Sequence variants of a minibinder against a bacterial phenylacetic acid degradation protein

The target, a bacterial phenylacetic acid degradation protein: MTADELNEFLGAHFPDFEGPLAIVESVDDMIAELRLPYSSKHLRPGGTISGAALMTLADTAMYATLLAMIGPVAMAVTTSLNINFLRKPAAADVIAKTRLIKLGKRLAVGEVSLYSEGHPEMVAHATVTYSIPVN

The starting binder, 74 residues long: SVFKNVFKYKMAFYKVAKKILDKGDDSDAYTLTVEISEKELDKLLKAPKAQEKGDFKLKVSDDDFEETVTVTVQ

Folding the sequences together gives this model.
Amino acid sequence: MTADELNEFLGAHFPDFEGPLAIVESVDDMIAELRLPYSSKHLRPGGTISGAALMTLADTAMYATLLAMIGPVAMAVTTSLNINFLRKPAAADVIAKTRLIKLGKRLAVGEVSLYSEGHPEMVAHATVTYSIPVN
Amino acid sequence: SVFKNVFKYKMAFYKVAKKILDKGDDSDAYTLTVEISEKELDKLLKAPKAQEKGDFKLKVSDDDFEETVTVTVQ
């Protein structure tokens, strides 16, 4: 799937709630880049972007990258997510850079690196595992 | 439908993340793991009937705590 197709699919199947509306900026093979636009909804008391927003972005980034490779499989689900919070994010857009490490028939593993836009230091790193359903 | 079960699972996943991460102490670096067992995942995907109790559990952990969240599927 292309970035435009992914953005349409995510918007159609995941209505607004407390989570972020991430934008798929690019996809190329097993790699994708997503953006979480800055919003005060994502802030903790104290003015930093919440860990929950970062975790949701990491999961969304993995999902989008998987669907770019295998098509609109809505039933692909997270089975494990490990996230390391390395630095407090700036009040800026967050960039998620995702790489699939393994794409099997039933299992996908990806790595997501999160950055505050304009800052070179990684703010969080996640390893995410998805189950791919049988058709 | 199966989409409703996946949506409920994602909602539970996000609720757990928010509960733990928004109320945690400030730390410069820490790790959080969220996972579902293969057995629990099979329940989610195979039997979303209320009479079969499509409950499934998410395990959330770090160095100092572990929490289980139950999601009911109907």
């Amino acid at each position: 799937m292309t970035a435009d197709e992914l953005n349409e699919f995510l918007g159609a199947h995941f209505p607004d709630f407390e989570g972020p509306l991430a934008i798929v900026e690019s996809v190329d093979d097993m790699i994708a880049e997503l953006r979480l636009p800055y919003s005060s909804k994502h802030l903790r008391p104290g003015g930093t972007i919440s860990g929950a927003a970062l975790m949701t972005l990491a999961d969304t980034a993995m999902y989008a990258t998987l669907l770019a490779m295998i098509g609109p499989v809505a039933m692909a689900v997270t089975t494990s997510l490990n996230i390391n919070f390395l630095r407090k994010p700036a009040a800026a857009d967050v960039i998620a850079k995702t790489r699939l490490i393994k794409l099997g028939k039933r299992l996908a593993v990806g790595e997501v690196s999160l950055y505050s836009e304009g800052h070179p230091e990684m703010v969080a790193h996640a390893t995410v595992t998805y189950s791919i359903p049988v058709n | 439908s199966v989409f409703k079960n996946v949506f409920k699972y994602k909602m539970a996943f996000y609720k757990v993340a928010k509960k733990i991460l928004d109320k945690g102490d400030d730390s410069d670096a820490y790790t959080l793991t969220v996972e579902i067992s293969e057995k629990e995942l099979d329940k989610l995907l195979k039997a979303p009937k209320a009479q079969e109790k499509g409950d499934f559990k998410l395990k959330v952990s770090d160095d100092d705590f572990e929490e289980t969240v139950t999601v009911t599927v109907q």

The binder's first helix lay across a largely hydrophobic surface formed by target Phe14, Met55, Met75 and their neighbours. Its first strand paired with the target strand from Thr79 to Phe85, and the intervening binder loop passed target Arg44.

All structures and binding changes described here were predicted by computation, not observed in experiments. Each mutant was built on and compared with the reference, the best design so far, which at first was the starting binder.

Mutant 1. The first helix received tryptophan in place of Met11, which had touched target Phe17, and lysine in place of Ala17, which had touched target Met55. Predicted affinity stayed about level, and neither mutation was kept. The binder shifted: Trp11 met target Met55 and Asp59 and hydrogen-bonded to Thr56, while Lys17 found no steady partner. Contacts lost at the start of the helix may have offset those gains.

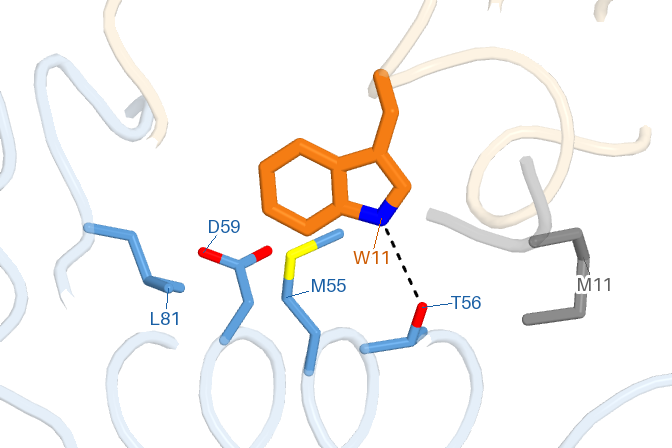
Tryptophan (orange) in place of binder Met11 (gray), with target Met55, Thr56, Asp59 and Leu81 in blue. Dashes in these pictures mark polar contacts in a single prediction; the text goes by what most predictions agree on, which may be fewer bonds.

Mutant 2. The loop took threonine in place of Asp28, which had only grazed target Phe85, Leu86 and Lys88. Predicted binding was much the same, so the reference stood. Thr28 made no lasting contact, suggesting that this side chain contributed little.

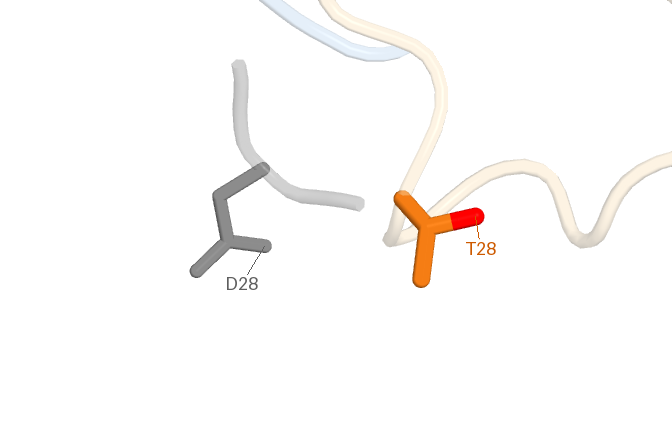
Threonine in place of binder Asp28, with no target residue near enough to draw.

Mutant 3. Glutamine went in place of Asp26, a loop residue salt-bridged to target Arg44. The mutant was predicted to bind about as tightly and was set aside. Gln26 hydrogen-bonded to the backbone of target Gly51, perhaps compensating for the lost charge pair.

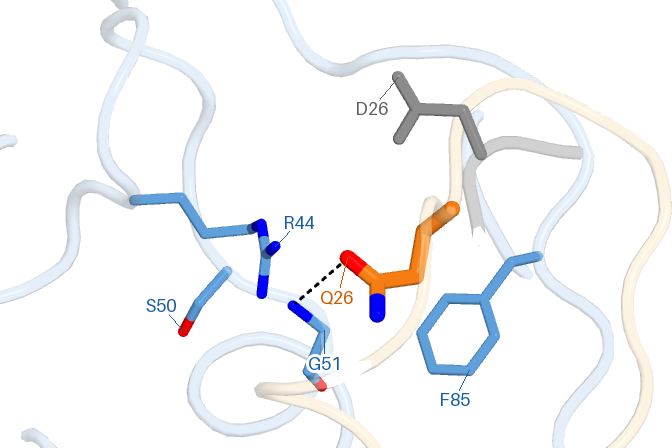
Glutamine in place of binder Asp26, with target Arg44, Ser50, Gly51 and Phe85.

Mutant 4. The first strand carried serine in place of Thr33, which had hydrogen-bonded to target Asn82. Predicted affinity hardly moved, and threonine stayed. Serine, which also has a hydroxyl, preserved the bond, so threonine's methyl group appeared dispensable.

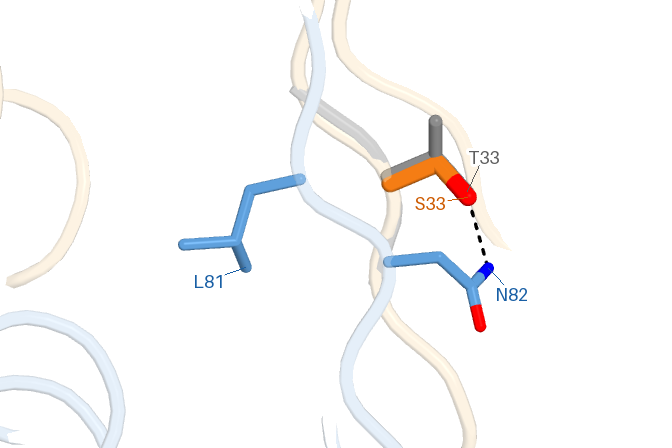
Serine in place of binder Thr33, with target Leu81 and Asn82.

Mutant 5. Methionine was put in place of Ala17, which faced target Met55 from the first helix. Predicted affinity rose sharply, and this became the reference. Met17 also lay against target Met55, where its longer, flexible, nonpolar side chain probably filled space that alanine had left empty. Elsewhere, binder Phe7 gained contacts with target Phe9 and Ala74, though binder Tyr9 lost its hydrogen bond to the target backbone.

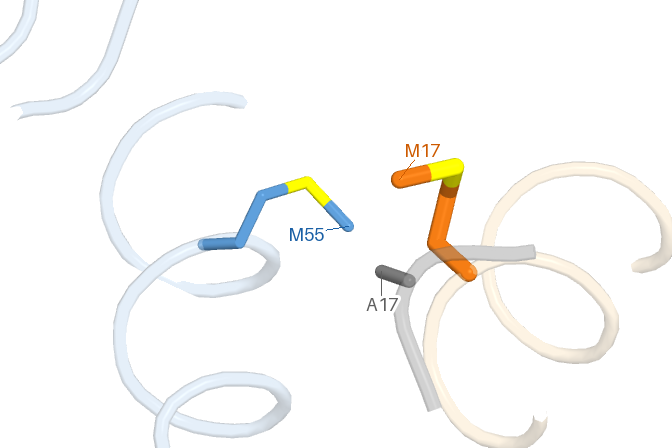
Methionine in place of binder Ala17, with target Met55.

Mutant 6. This combined phenylalanine in place of Asp22, lysine in place of Leu32 and isoleucine in place of Leu45. Asp22, in the first helix, had brushed target Arg44, Ser50 and Ala52; Leu32 had paired backbones with target Ile83; and Leu45, in the second helix, had touched target Met75. Predicted binding was far weaker, and the set was dropped. No reliable bound arrangement emerged, so contacts could not explain the loss. A charge near hydrophobic target Ile83 was one plausible cause.

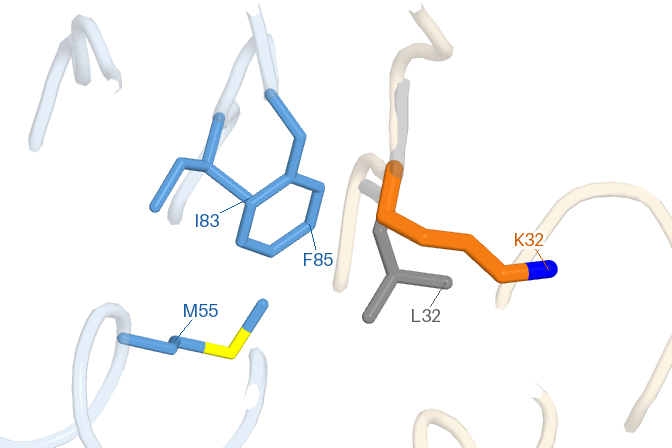
Lysine in place of binder Leu32, with target Met55, Ile83 and Phe85.

Mutant 7. The loop received leucine in place of Ser27, which had rested against target Lys88. With predicted affinity essentially unchanged, the reference remained. Leu27 reached target Gly51 and Phe85, and binder Ala29 paired backbones with that phenylalanine, but the added contacts brought no clear benefit.

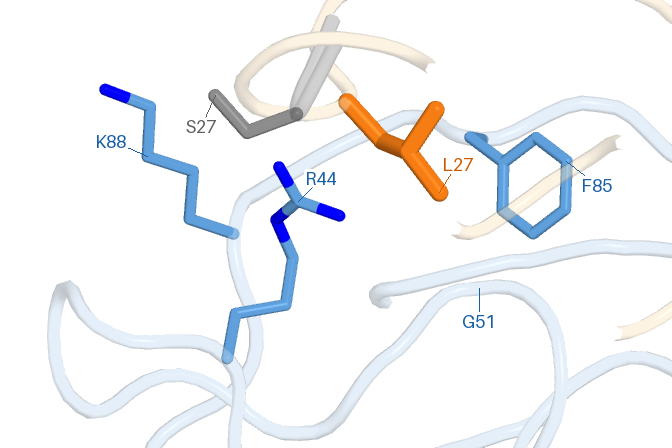
Leucine in place of binder Ser27, with target Arg44, Gly51, Phe85 and Lys88.

Mutant 8. Early in the first helix, isoleucine stood in place of Phe3, which had touched target Ala74 and Met75. This was expected to be a comparable binder and was not adopted. Ile3 retained contact with target Met75, suggesting that a smaller hydrophobic group sufficed.

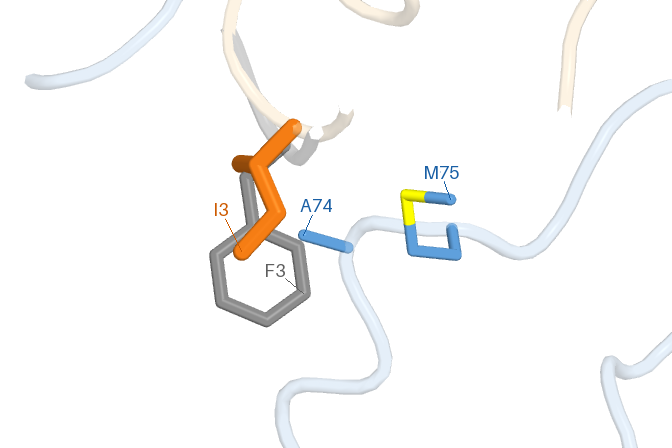
Isoleucine in place of binder Phe3, with target Ala74 and Met75.

Mutant 9. Isoleucine in place of Phe3 and leucine in place of Ser27 were joined by leucine in place of Gly24. The first two positions had touched target Ala74, Met75 and Lys88, whereas the loop glycine had no steady partner. The mutant was predicted to bind more tightly, and all three were carried forward. Leu24's backbone hydrogen-bonded to target Arg44, Leu27 met target Phe85, and binder Asp28 settled against target Arg87 and Lys88. Since the other two mutations had been neutral alone, Leu24 or the combination may have seated the loop better.

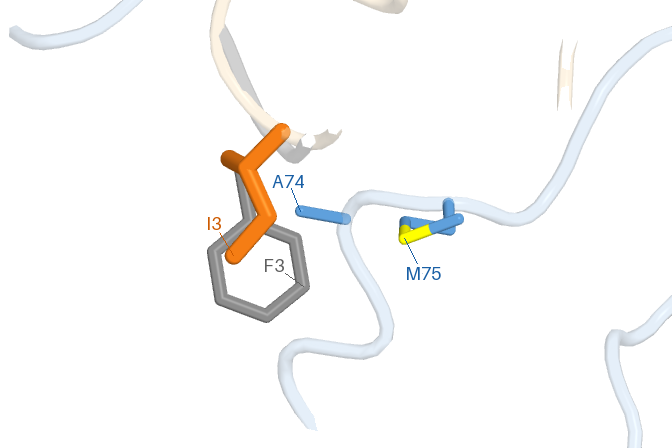
Isoleucine in place of binder Phe3 in the triple mutant, with target Ala74 and Met75.

Mutant 10. Valine in place of Phe7 came with glutamate in place of Asp26. Phe7 had nestled among target Phe9, His13, Phe14 and Ala74, while Asp26 by now only skimmed target Lys88. Predicted affinity fell, and both were discarded. Val7 reached only target His13 and Phe14, and Glu26 scarcely met target Arg44. Poorer filling of the aromatic patch was a likely reason, although neither mutation was tested alone.

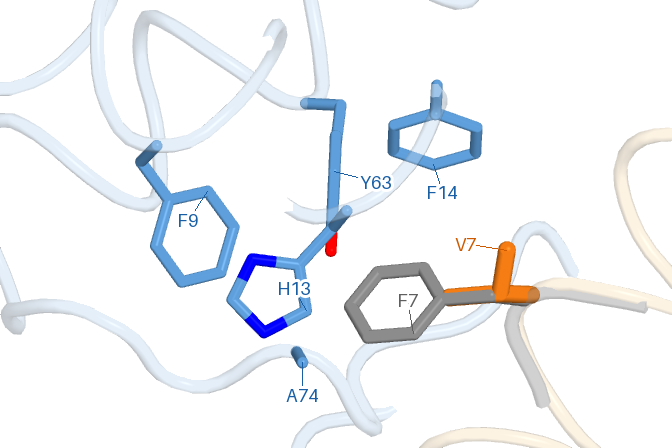
Valine in place of binder Phe7, with target Phe9, His13, Phe14, Tyr63 and Ala74.

Mutant 11. Serine went in place of Val2, which touched target Met75 from the tip of the first helix. Little changed in predicted binding, and valine was retained. Ser2 made the same contact, so this position seemed not to need a hydrophobic side chain.

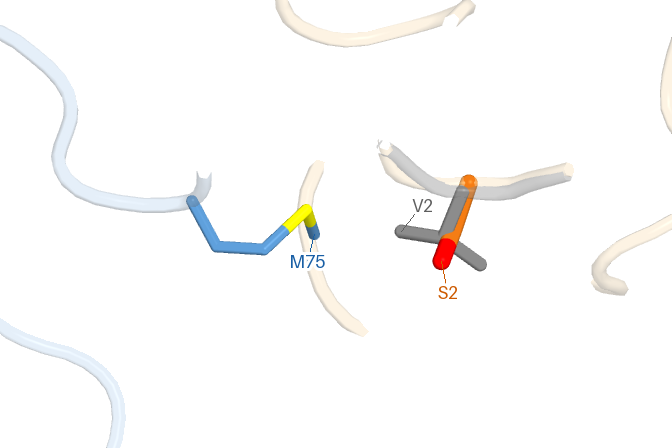
Serine in place of binder Val2, with target Met75.

Mutant 12. The binder took glutamate in place of Asp22, aspartate in place of Leu24 and glutamine in place of Leu32. Through their backbones, the first two had hydrogen-bonded to target Arg44 and the third to target Ile83. The result was expected to be a much weaker binder and was rejected. Those backbone bonds all survived, which pointed to the side chains. Making two leucines polar may have cost hydrophobic burial or stability, but no single mutation could be blamed.

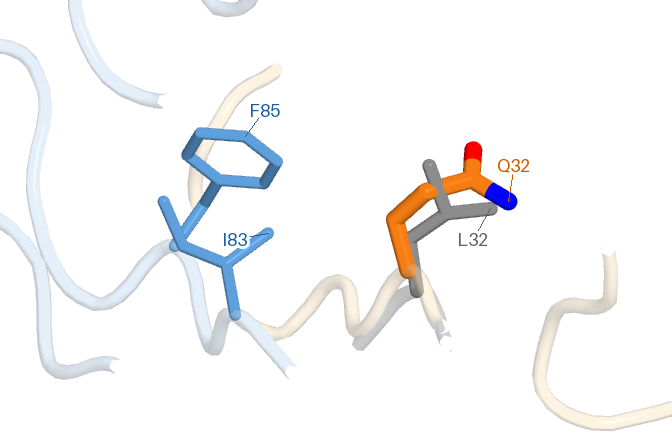
Glutamine in place of binder Leu32, with target Ile83 and Phe85.

Mutant 13. The second helix carried leucine in place of Pro48, which had no consistent contact with the target. Predicted binding was stronger, making this the reference. Leu48 lay against target Met75 and binder Phe7 reached target Tyr63, though some other contacts were lost. Leucine probably extended the hydrophobic cover over Met75, and removing proline may also have steadied the helix.

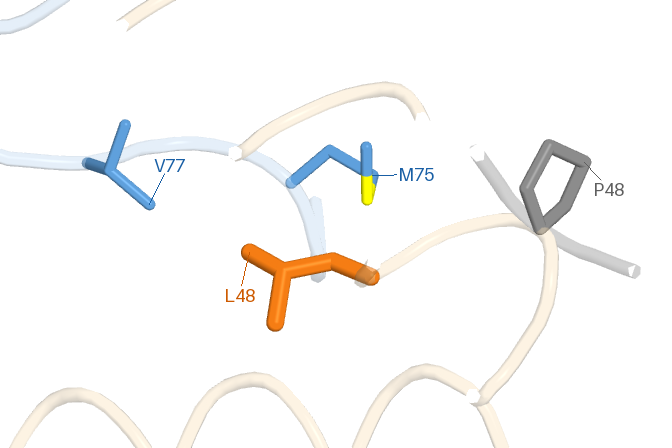
Leucine in place of binder Pro48, with target Met75 and Val77.

Mutant 14. Histidine was put in place of Ile36, a first-strand residue that both leaned on target Thr79 and paired with its backbone. This mutant was predicted to bind more weakly, so isoleucine stayed. His36 kept the pairing but lost the packing, and binder Val34 no longer pressed against target Leu81. A branched, nonpolar side chain apparently suited this strand better than a polar ring.

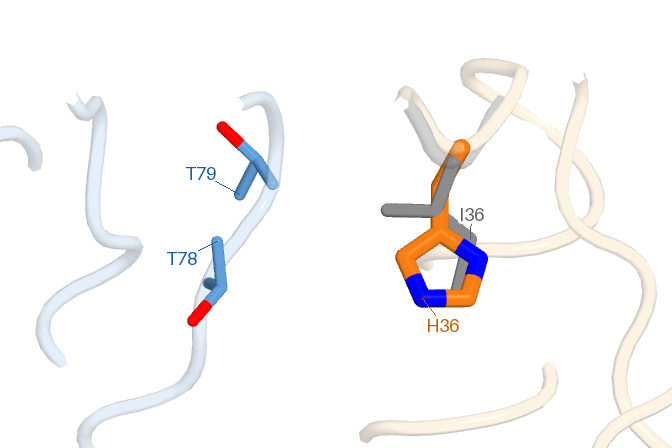
Histidine in place of binder Ile36, with target Thr78 and Thr79.

Mutant 15. Tyrosine stood in place of Phe7, then surrounded by target Phe9, His13, Phe14 and Tyr63. Predicted affinity held roughly steady, and the reference was kept. Tyr7 lay against target Phe14 and Pro15, suggesting that the patch could accommodate either ring, with different contacts.

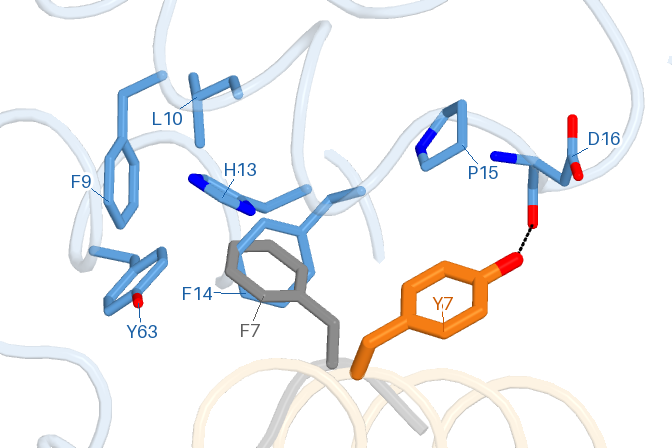
Tyrosine in place of binder Phe7, with target residues including Phe9, His13, Phe14, Pro15 and Tyr63.

Mutant 16. Histidine in place of Lys15 accompanied glycine in place of Asp62. Lys15, in the first helix, had lightly touched target Phe17, and Asp62, in the second strand, had no regular target contact. Predicted affinity rose, and both were kept. Binder Leu32 now packed against target Ile83, but neither new residue steadily touched the target, so the contacts left the gain largely unexplained.

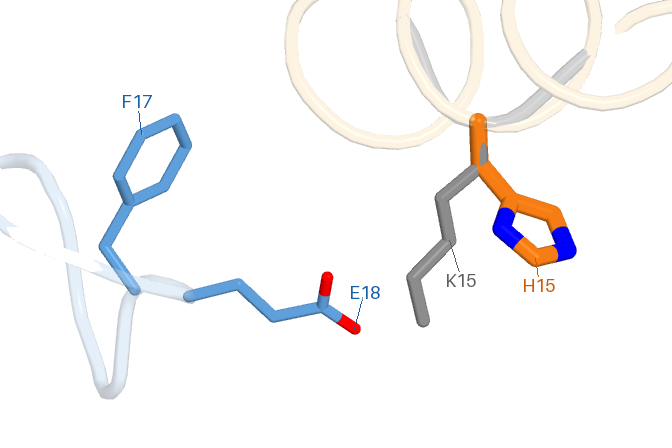
Histidine in place of binder Lys15, with target Phe17 and Glu18.

Mutant 16 was the best design overall, predicted to bind far more tightly than the start, with a confidently modelled interface. It carried Ile3, His15, Met17, Leu24, Leu27, Leu48 and Gly62.

Its sequence: SVIKNVFKYKMAFYHVMKKILDKLDDLDAYTLTVEISEKELDKLLKALKAQEKGDFKLKVSGDDFEETVTVTVQ

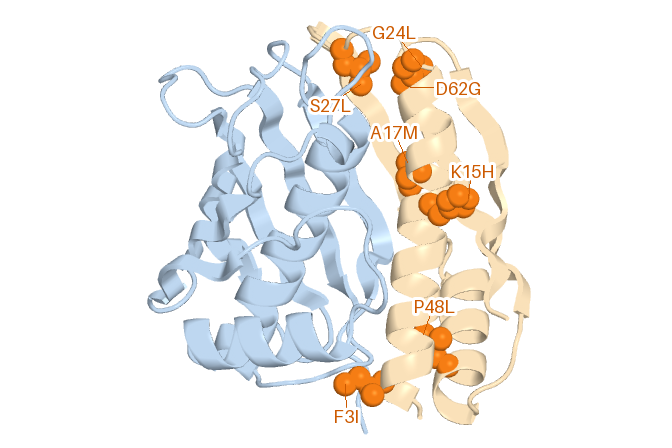
The final complex, with the target pale blue, the binder pale orange and side chains that differ from the start as orange spheres.

Against this target, the predictions favored a hydrophobic helix face beside a paired strand. The clearest preferences were methionine at binder position 17, against target Met55, and leucine at 48, against target Met75. An aromatic ring at binder position 7 appeared to suit the patch around target Phe14, while binder Tyr14 and Leu21 helped cover target Met55. Binder positions 29 to 36 supplied backbone pairing with target Thr79 to Phe85, faring best with nonpolar side chains at 32 and 36. In the binder loop, leucines at 24 and 27 were favored as part of a combination, alongside aspartates facing target Arg44 and Lys88.

Binder positions 2, 3, 28 and 33 tolerated the substitutions tried. The predictions argued against histidine at 36 and, less certainly because other mutations came with them, against a small side chain at 7, aspartate at 24, or a polar or charged residue at 32.